# Covering an Arginine-Rich Sheet: A Four-Helix Binder and Its Variants

The target was an endonuclease from Sphingomonadaceae, and the surface the binder covered was one broad face of its β-strands. Two kinds of side chain share that face: greasy and aromatic ones, and long, positively charged arginines. The binder was a 90-residue bundle of four helices. Every structure and outcome below came out of a computer model, not a laboratory, so each binding effect is a prediction.

Target sequence: MYKHVLGFAALAAGLTALAIPAEAQVRRGHAVVGRTASGQGIARWRSATREPGAATVRRGLQLSDGRGYRHERSRDYGPGHASVDRSTQFNNGRGATIARDASWGDGSFSGSRTTTLNNGDSYRRTTTATANGDGTANYSSSFTGPQGATRTVSGTVPTRR

Starting binder sequence: EEKKRLEKENEKALAKAIKKAEKIFKKGIKKGIELEEIRYEVADYLVDAIQKLAKRPGISAKIIIKALAKLELYFGDEEDAEILSKVLSA

Co-folded model of the target and the binder:
């Protein structure tokens, strides 16, 4: 679950990893402060929390020239379901949030993903599938762009034989 | 015989569609287009391609499942692609 920002060189300082030992929870964090190859100051940090059926990662990076970002990802999951909420925000105001949800079981699947950019543009995917039990399956997948235009593919197919 | 010939032709059509989708994706990356916009453009193409595949003579569920899984791989999540394939194969 740990993520690293590629392309940056950084040294550790400033923030301390925290682990909270609990049977249902694990928390961990660390930070690095240093200089890039060009001599620019850099700070990078990451923290993670885990518990049964859930995980959250927060990380960020800051450069002395003002560039940087913050990222948070939360995942919830269990039998027949999973969801992810993610946010990435850059110091220059660009960024995005993503909400993904999926559920499945008893021969069916339902999933969605919505991405919203900080400029207001939104992208959405919705997919459903159901096995009918008679050797066929129904499916539908829809994709919606930022102006609301939607494309859909759907139909019924024989299942694998 | 006829079934096997049609399946082979339809697999080639699927491979062609996937190759085009990959090309659209790579072009968007080279142009510096926002990733979610690229994903939407590739999805737009794949929806058209899947609709055409679904109308081909002798089209099998196997080929449609592969196409839908590829669509989910680009524009949903890898986990969704795997689950969708299992549901449609049940």
């Amino acid at each position: 679950m740990y993520k690293h920002v590629l392309g940056f060189a950084a040294l550790a300082a400033g923030l301390t990893a925290l682990a909270i030992p609990a049977e249902a929870q694990v928390r961990r964090g660390h930070a690095v402060v240093g200089r890039t190859a060009s001599g620019q100051g850099i700070a990078r940090w990451r923290s993670a929390t885990r518990e049964p059926g859930a995980a959250t990662v927060r990380r960020g990076l800051q450069l002395s020239d003002g560039r940087g970002y913050r990222h948070e990802r939360s995942r919830d999951y269990g039998p027949g379901h999973a969801s992810v909420d993610r946010s990435t925000q850059f110091n220059n105001g660009r960024g995005a949030t993503i909400a993904r949800d999926a559920s499945w079981g008893d021969g069916s699947f339902s999933g969605s993903r919505t991405t919203t950019l900080n400029n207001g543009d939104s992208y959405r995917r919705t997919t459903t599938a159901t096995a009918n039990g008679d050797g066929t399956a129904n499916y539908s997948s829809s994709f919606t762009g930022p102006q609301g235009a939607t494309r859909t593919v759907s139909g019924t197919v024989p299942t694998r034989r | 015989e006829e079934k096997k010939r049609l399946e082979k032709e339809n697999e080639k059509a699927l491979a062609k569609a996937i190759k085009k989708a990959e090309k659209i994706f790579k072009k968007g990356i080279k142009k510096g287009i926002e990733l979610e916009e690229i994903r939407y453009e590739v999805a737009d193409y794949l929806v058209d391609a899947i609709q055409k595949l679904a109308k081909r003579p002798g089209i099998s569920a196997k080929i449609i499942i592969k196409a839908l899984a590829k669509l989910e791989l680009y524009f949903g999540d890898e986990e969704d692609a795997e689950i969708l394939s299992k549901v449609l194969s049940a």

On the target, W104 and F109 lie toward one side of the site, Y123 and F143 near its middle, and Y139, V153, V157 and P158 toward the other. R75, R100, R113, R125 and R151 are spread among them. Against this face the binder set acids on helices 2, 3 and 4 and in the loop before helix 4, with leucine, isoleucine, valine and alanine between them. Each design below was compared with the baseline, meaning the best design up to that point.

## K62Y and D80L

Two swaps were made together. The binder's K62, on helix 3, had no steady contact with the target. Its D80, on helix 4, formed salt bridges with the target's R100 and R125 and lay against F109. With both swaps in, the predicted interface was plausibly less stable, and the baseline stayed. The model did not settle on a reliable placement, so there were no new contacts to read. Leucine cannot pair with arginine, which may account for the loss, though K62Y was not tested apart.

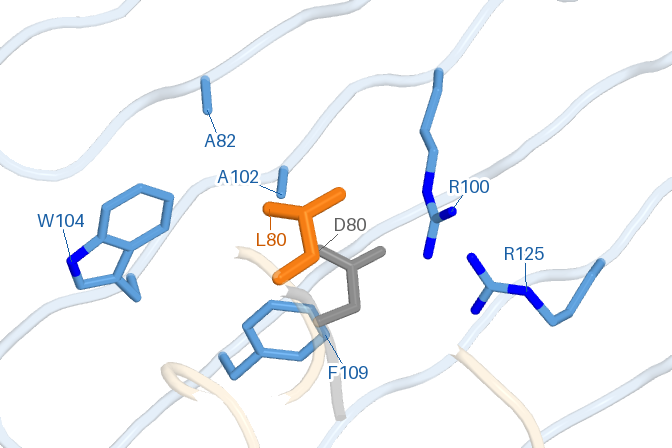
D80L, with the old side chain in gray, the new one in orange and target residues including R100, F109 and R125 in blue. Throughout, dashed lines are the polar contacts of just the one model drawn; some don't hold up in repeat predictions, and the text doesn't count them.

## L68F

The binder's L68, on helix 3, rested against the target's Y139. This swap replaced it with the larger, aromatic phenylalanine. The predicted call on binding was weakened relative to the baseline, which was kept. F68 had no dependable modelled position. Since this was the only change, the loss belongs to it; perhaps the bulkier ring did not fit where leucine had.

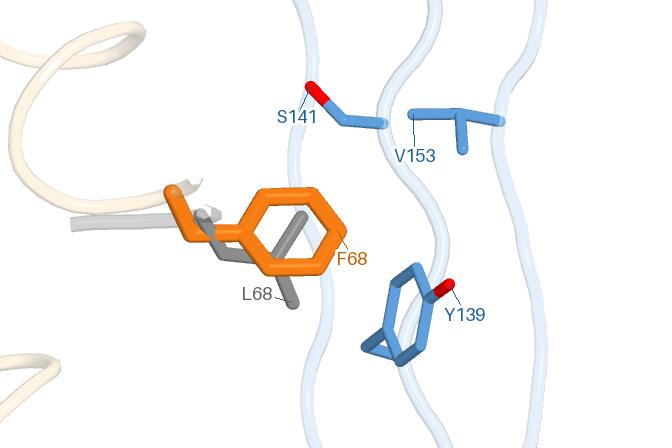
L68F beside the target's Y139, S141 and V153.

## A61R

A61, also on helix 3 of the binder, was a small residue tucked against the target's V157 and P158. The swap put a long, charged arginine there. The A61R design was predicted to bind less strongly, and the baseline did not change. Again the model offered no trustworthy pose. A likely reason is that a bulky positive charge is a poor match for a small, greasy contact.

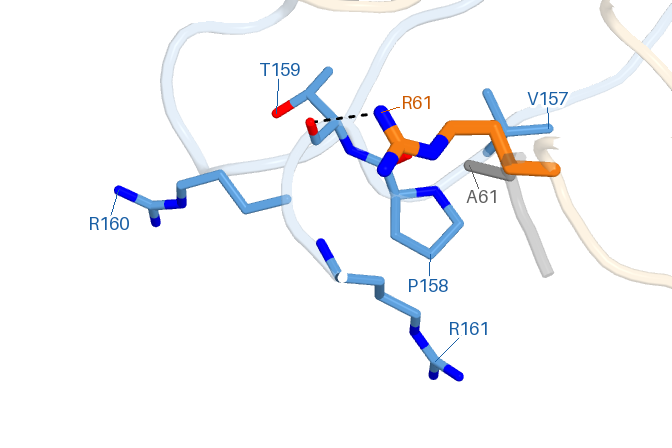
A61R near the target's V157, P158, T159, R160 and R161.

## S89T

S89 sits near the end of the binder's helix 4, where it only grazed the target's R160. Threonine adds one methyl group. On a quick computed pass, the swap seemed to help binding, and S89T became part of the new baseline. T89 made an equally light contact, now with T159. Elsewhere, the backbone of the binder's F75 gained a hydrogen bond to R113, while L88 lost some packing on A129. Changes this small do not really explain the gain.

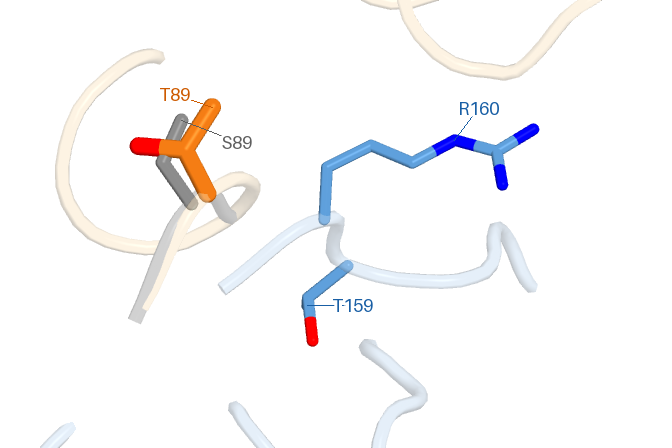
S89T beside the target's T159 and R160.

## R39A and L88A

The binder's R39, on helix 2, sat close to the target's R113, two like charges side by side. L88, on helix 4, lightly touched a mostly greasy patch that included A129, A137, Y139 and V157. Both became alanine. Once they were changed, the interaction was predicted to be severely undermined, and the baseline stood. No confident contacts remained to compare. Removing R39 should have eased a repulsion, so the lost bulk at L88 is the likelier culprit, but the pair was never split.

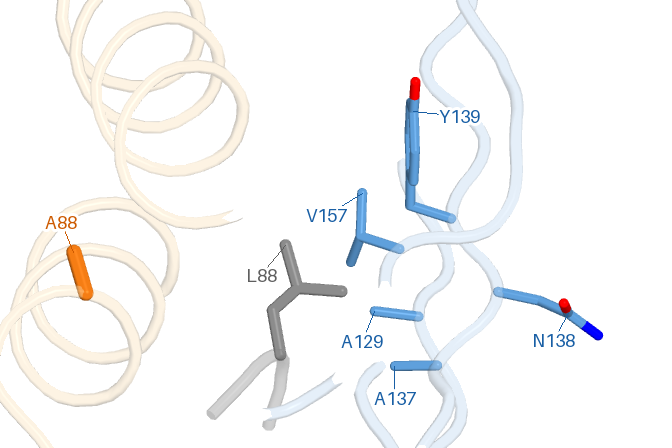
L88A, laid onto the earlier design's pose, with the target's A129, A137, N138, Y139 and V157.

## E41L and I83M

E41, on helix 2 of the binder, had no steady contact with the target. I83, on helix 4, packed against W104 and F109. The swaps brought in leucine and methionine. The interface was plausibly less stable in the model, so the baseline was retained. The variant's pose was too uncertain to interpret. Methionine is greasy too, so the chemistry gives no clear reason, and either swap could be responsible.

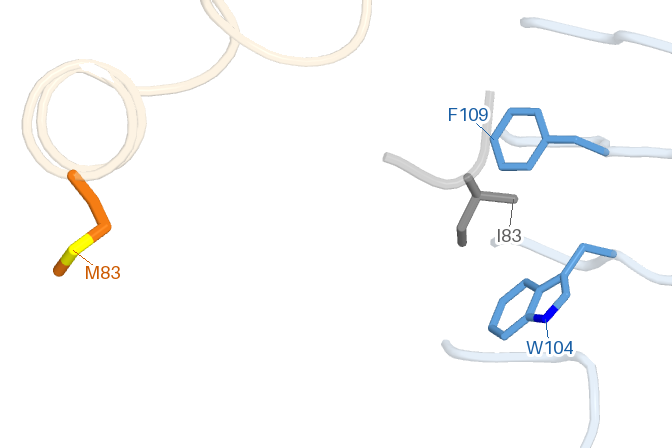
I83M, laid onto the earlier design's pose, with the target's W104 and F109.

## Q51N and L84I

The binder's Q51, on helix 2, skimmed the target's T152. L84, on helix 4, packed on T127. Asparagine is one carbon shorter than glutamine, and isoleucine is leucine's equal in size but differently branched. The predicted binding call was improved relative to the baseline, and both swaps were carried forward. N51 lightly touched T152 and V153, while I84 packed on F109 as well as T127. That extra greasy contact may have contributed, though the two swaps cannot be separated.

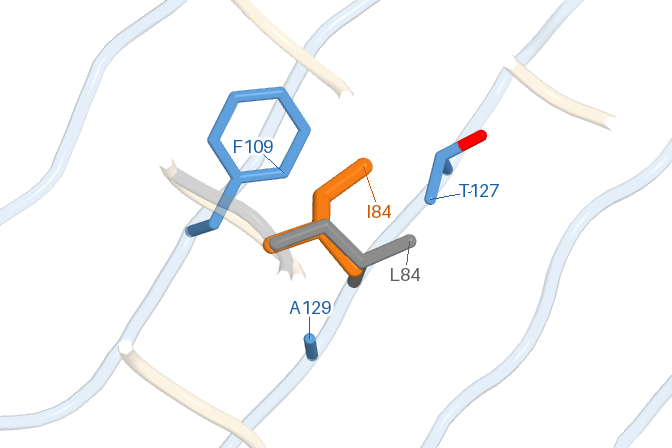
L84I with the target's F109, T127 and A129.

## F75D and I83E

The binder's F75, at the end of helix 3, packed on the target's Y123, R124, R125 and F143. I83 still lay on W104 and F109. Both were swapped for acids. This design was predicted to bind much less strongly, and the baseline was unchanged. No reliable pose emerged. One plausible problem is E83, which would set a charge against two greasy aromatic rings. D75 might have been expected to suit the nearby arginines, so its part is unclear.

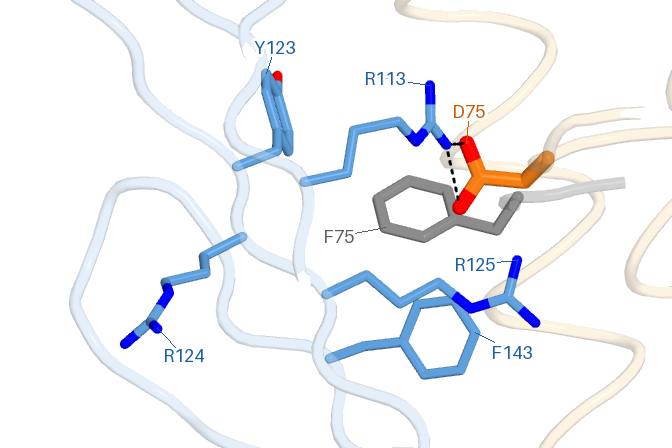
F75D with the target's R113, Y123, R124, R125 and F143.

## E72L and F75N

E72, on the binder's helix 3, paired with the target's R125 and hydrogen-bonded to T127 and S141. F75 packed as before. The swaps exchanged an acid for leucine and an aromatic ring for a small polar group. A quick predicted reading seemed to favor binding, and both entered the baseline. L72 packed on R125. N75 hydrogen-bonded to R113 through both backbone and side chain, and kept its packing on F143. The new bonds to R113 may have helped offset the lost salt bridge, but the swaps' shares are unknown.

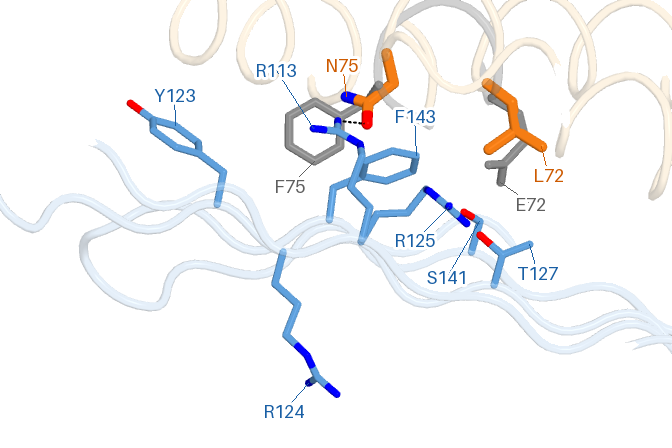
E72L and F75N with target residues including R113, R125, T127 and F143.

## E36D and E79D

The binder's E36, on helix 2, paired with the target's R113 and packed on T115 and Y123. E79, on helix 4, paired with R75 and R100. Aspartate keeps the charge on a shorter arm. After both swaps, the interaction was predicted to be preserved, about level with the baseline, which stayed in place. D36 still packed on T115 and Y123 but no longer paired with R113, and D79 only brushed R100. Keeping the negative charge near the arginines may have been enough.

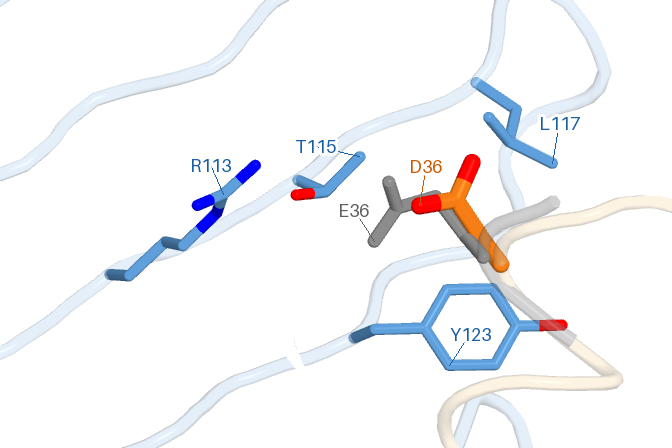
E36D with the target's R113, T115, L117 and Y123.

## L72S and N75H

L72 packed on the target's R125, and N75 held R113 while packing on F143. Serine is small and polar; histidine is larger and aromatic. The modelled interface was plausibly far less stable, and the baseline was kept. S72 hydrogen-bonded to R125, and H75 kept the backbone bond to R113 while packing on R125 and F143. The binder's D80 lost its salt bridge with R125. Serine's smaller greasy surface may have mattered, but this pair alone cannot say which swap did the damage.

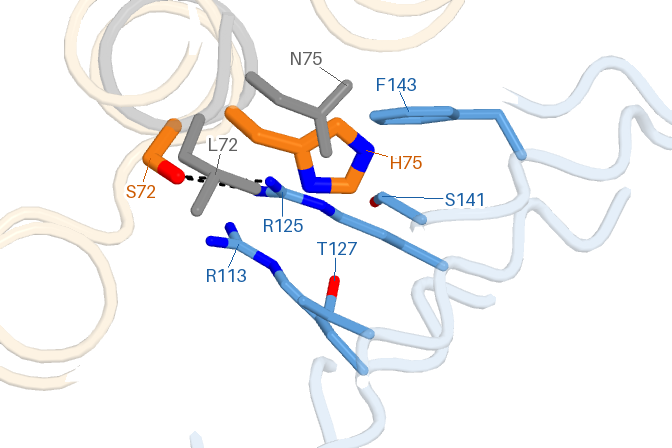
L72S and N75H with the target's R113, R125, T127, S141 and F143.

## D77Q and D80N

D77, in the loop before the binder's helix 4, paired with the target's R113 and R125. D80 paired with R100 and R125. Glutamine and asparagine are polar but uncharged. The predicted call was sharply weakened relative to the baseline, which remained. Q77 still packed on R113 and N80 on F109, but all of their salt bridges were gone. Losing two negative charges among so many arginines is the likely reason.

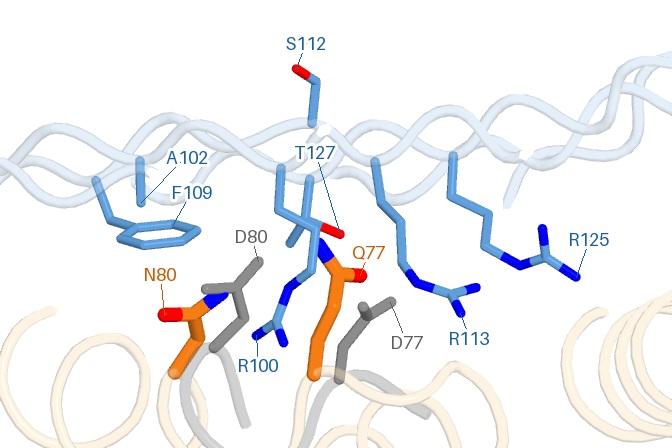
D77Q and D80N with target residues including R100, F109, R113 and R125.

## E37K and L71K

E37, on the binder's helix 2, just reached the target's Y123. L71, on helix 3, packed on F143. Both became lysine. The design was predicted to bind far less strongly, and the baseline held. K37 touched Y123 as lightly as before. K71 gave up F143 for a hydrogen bond to S141, and N75 also lost its packing on F143. Trading a greasy contact for a charge probably hurt, though E37K was not ruled out.

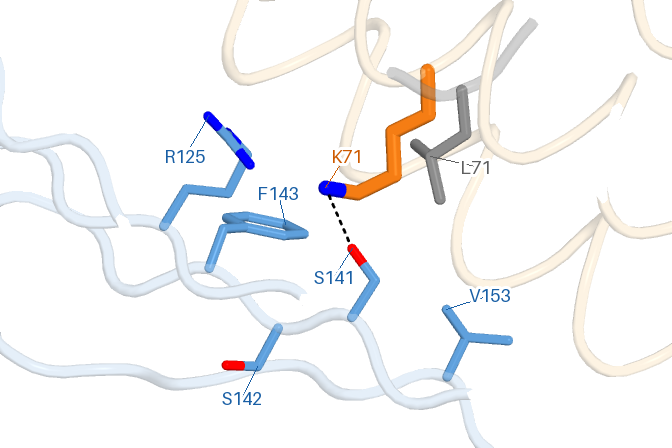
L71K with the target's R125, S141, S142, F143 and V153.

## V47L and N75H

V47, on the binder's helix 2, packed on the target's F143, R151, T152 and V153. N75 was as before. Leucine is slightly larger than valine. On a quick computed look, the pair seemed binding-neutral, and the baseline stayed. L47 kept all of those contacts but T152, and H75 kept its backbone bond to R113 and its packing on F143. The greasy character at position 47 was preserved, which fits the result.

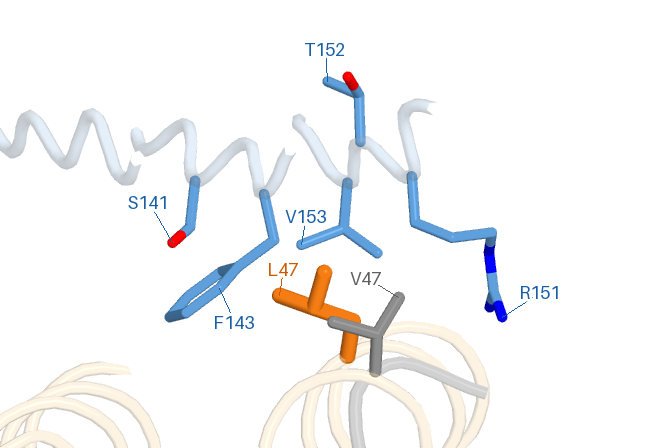
V47L with the target's S141, F143, R151, T152 and V153.

## K20E and D44S

K20, on the binder's helix 1, had no steady contact with the target. D44, on helix 2, formed a salt bridge with R151. The swaps reversed one charge and removed another. With both made, the interaction was predicted to be strengthened, and they joined the baseline. E20 still touched nothing steadily, and S44 packed on R151 without the salt bridge. The contacts do not explain the gain.

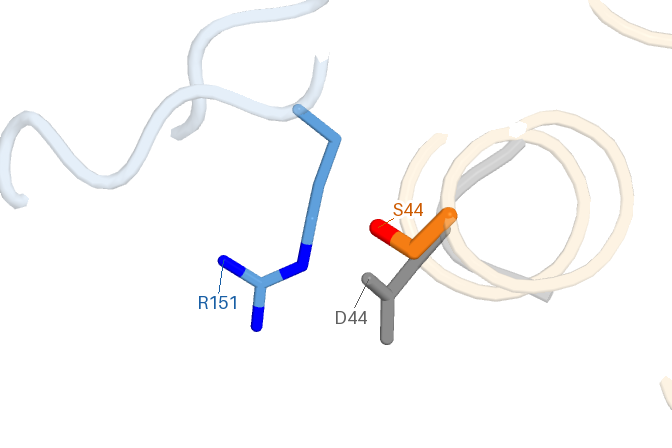
D44S beside the target's R151.

## N51V and D77T

The binder's N51 now used its side chain to hydrogen-bond to the backbone of the target's T152 and S154, and it packed on V153. D77 still paired with R113 and R125. The swaps brought in greasy valine and uncharged threonine. The predicted interface was plausibly much less stable, so the baseline was not replaced. V51 kept only V153. T77 hydrogen-bonded to R125 and packed on three arginines, but had no salt bridge. Lost polar and charged pairing is the likely cause, its source undivided.

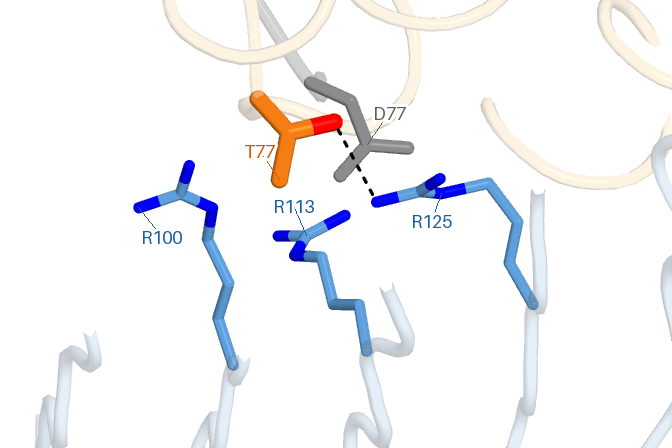
D77T with the target's R100, R113 and R125.

## I83G

I83 packed on the target's W104 and F109. Glycine has no side chain, so this swap emptied the position. The predicted binding call was unchanged relative to the baseline, which was kept. G83 only grazed F109. Nearby, the binder's D77 gained a salt bridge with R100, I84 packed on T127 and V87 on A129. Those gains may have made up for the lost packing.

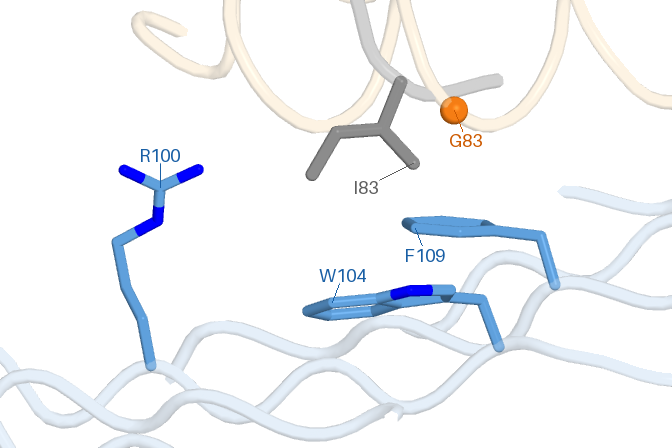
I83G with the target's R100, W104 and F109.

## The best design

The best design was the baseline set by K20E and D44S. It also carried S89T, Q51N, L84I, E72L and F75N, and its predicted binding was far better than the starting design's.

Final binder sequence: EEKKRLEKENEKALAKAIKEAEKIFKKGIKKGIELEEIRYEVASYLVDAINKLAKRPGISAKIIIKALAKLLLYNGDEEDAEIISKVLTA

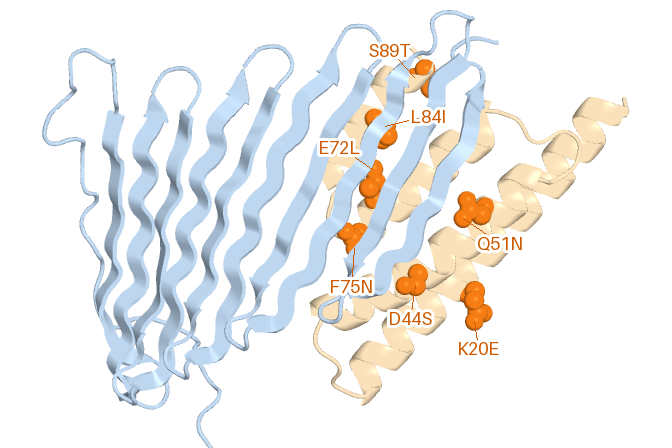
The whole final complex, with the target in pale blue, the binder in pale orange and the side chains that differ from the start as orange spheres.

## What this target wants from a binder

The predictions favor negative charge facing the arginines. D77 and D80 stand out: every uncharged replacement tried there ranked worse, though always alongside another swap. Positions 36 and 79 appeared to accept either acid. Not every salt bridge mattered, since the one from D44 to R151 was lost in a design that improved.

Between the charges, they favor greasy side chains of the right size. Leucine at 68 and alanine at 61 have the clearest support, because each was changed alone. Leucine also looks best at 71 and 88, with less certainty. At 72 leucine did well and serine came with a large loss; histidine at 75 was tolerated in another design, which points toward the serine. Valine and leucine both seemed to work at 47, and isoleucine is a reasonable choice at 84.

Position 75 looks flexible, with asparagine favored and histidine acceptable. Asparagine at 51 is worth keeping for its hydrogen bonds to the target's backbone. I83 seems dispensable, since glycine did as well, but an acid there is a risk. Y40 touched Y123, F143 and A149 throughout but was never changed, so its importance is untested.

What to avoid, on these predictions, is positive charge or extra bulk against the greasy patches, and the loss of acids that face R100, R113 and R125.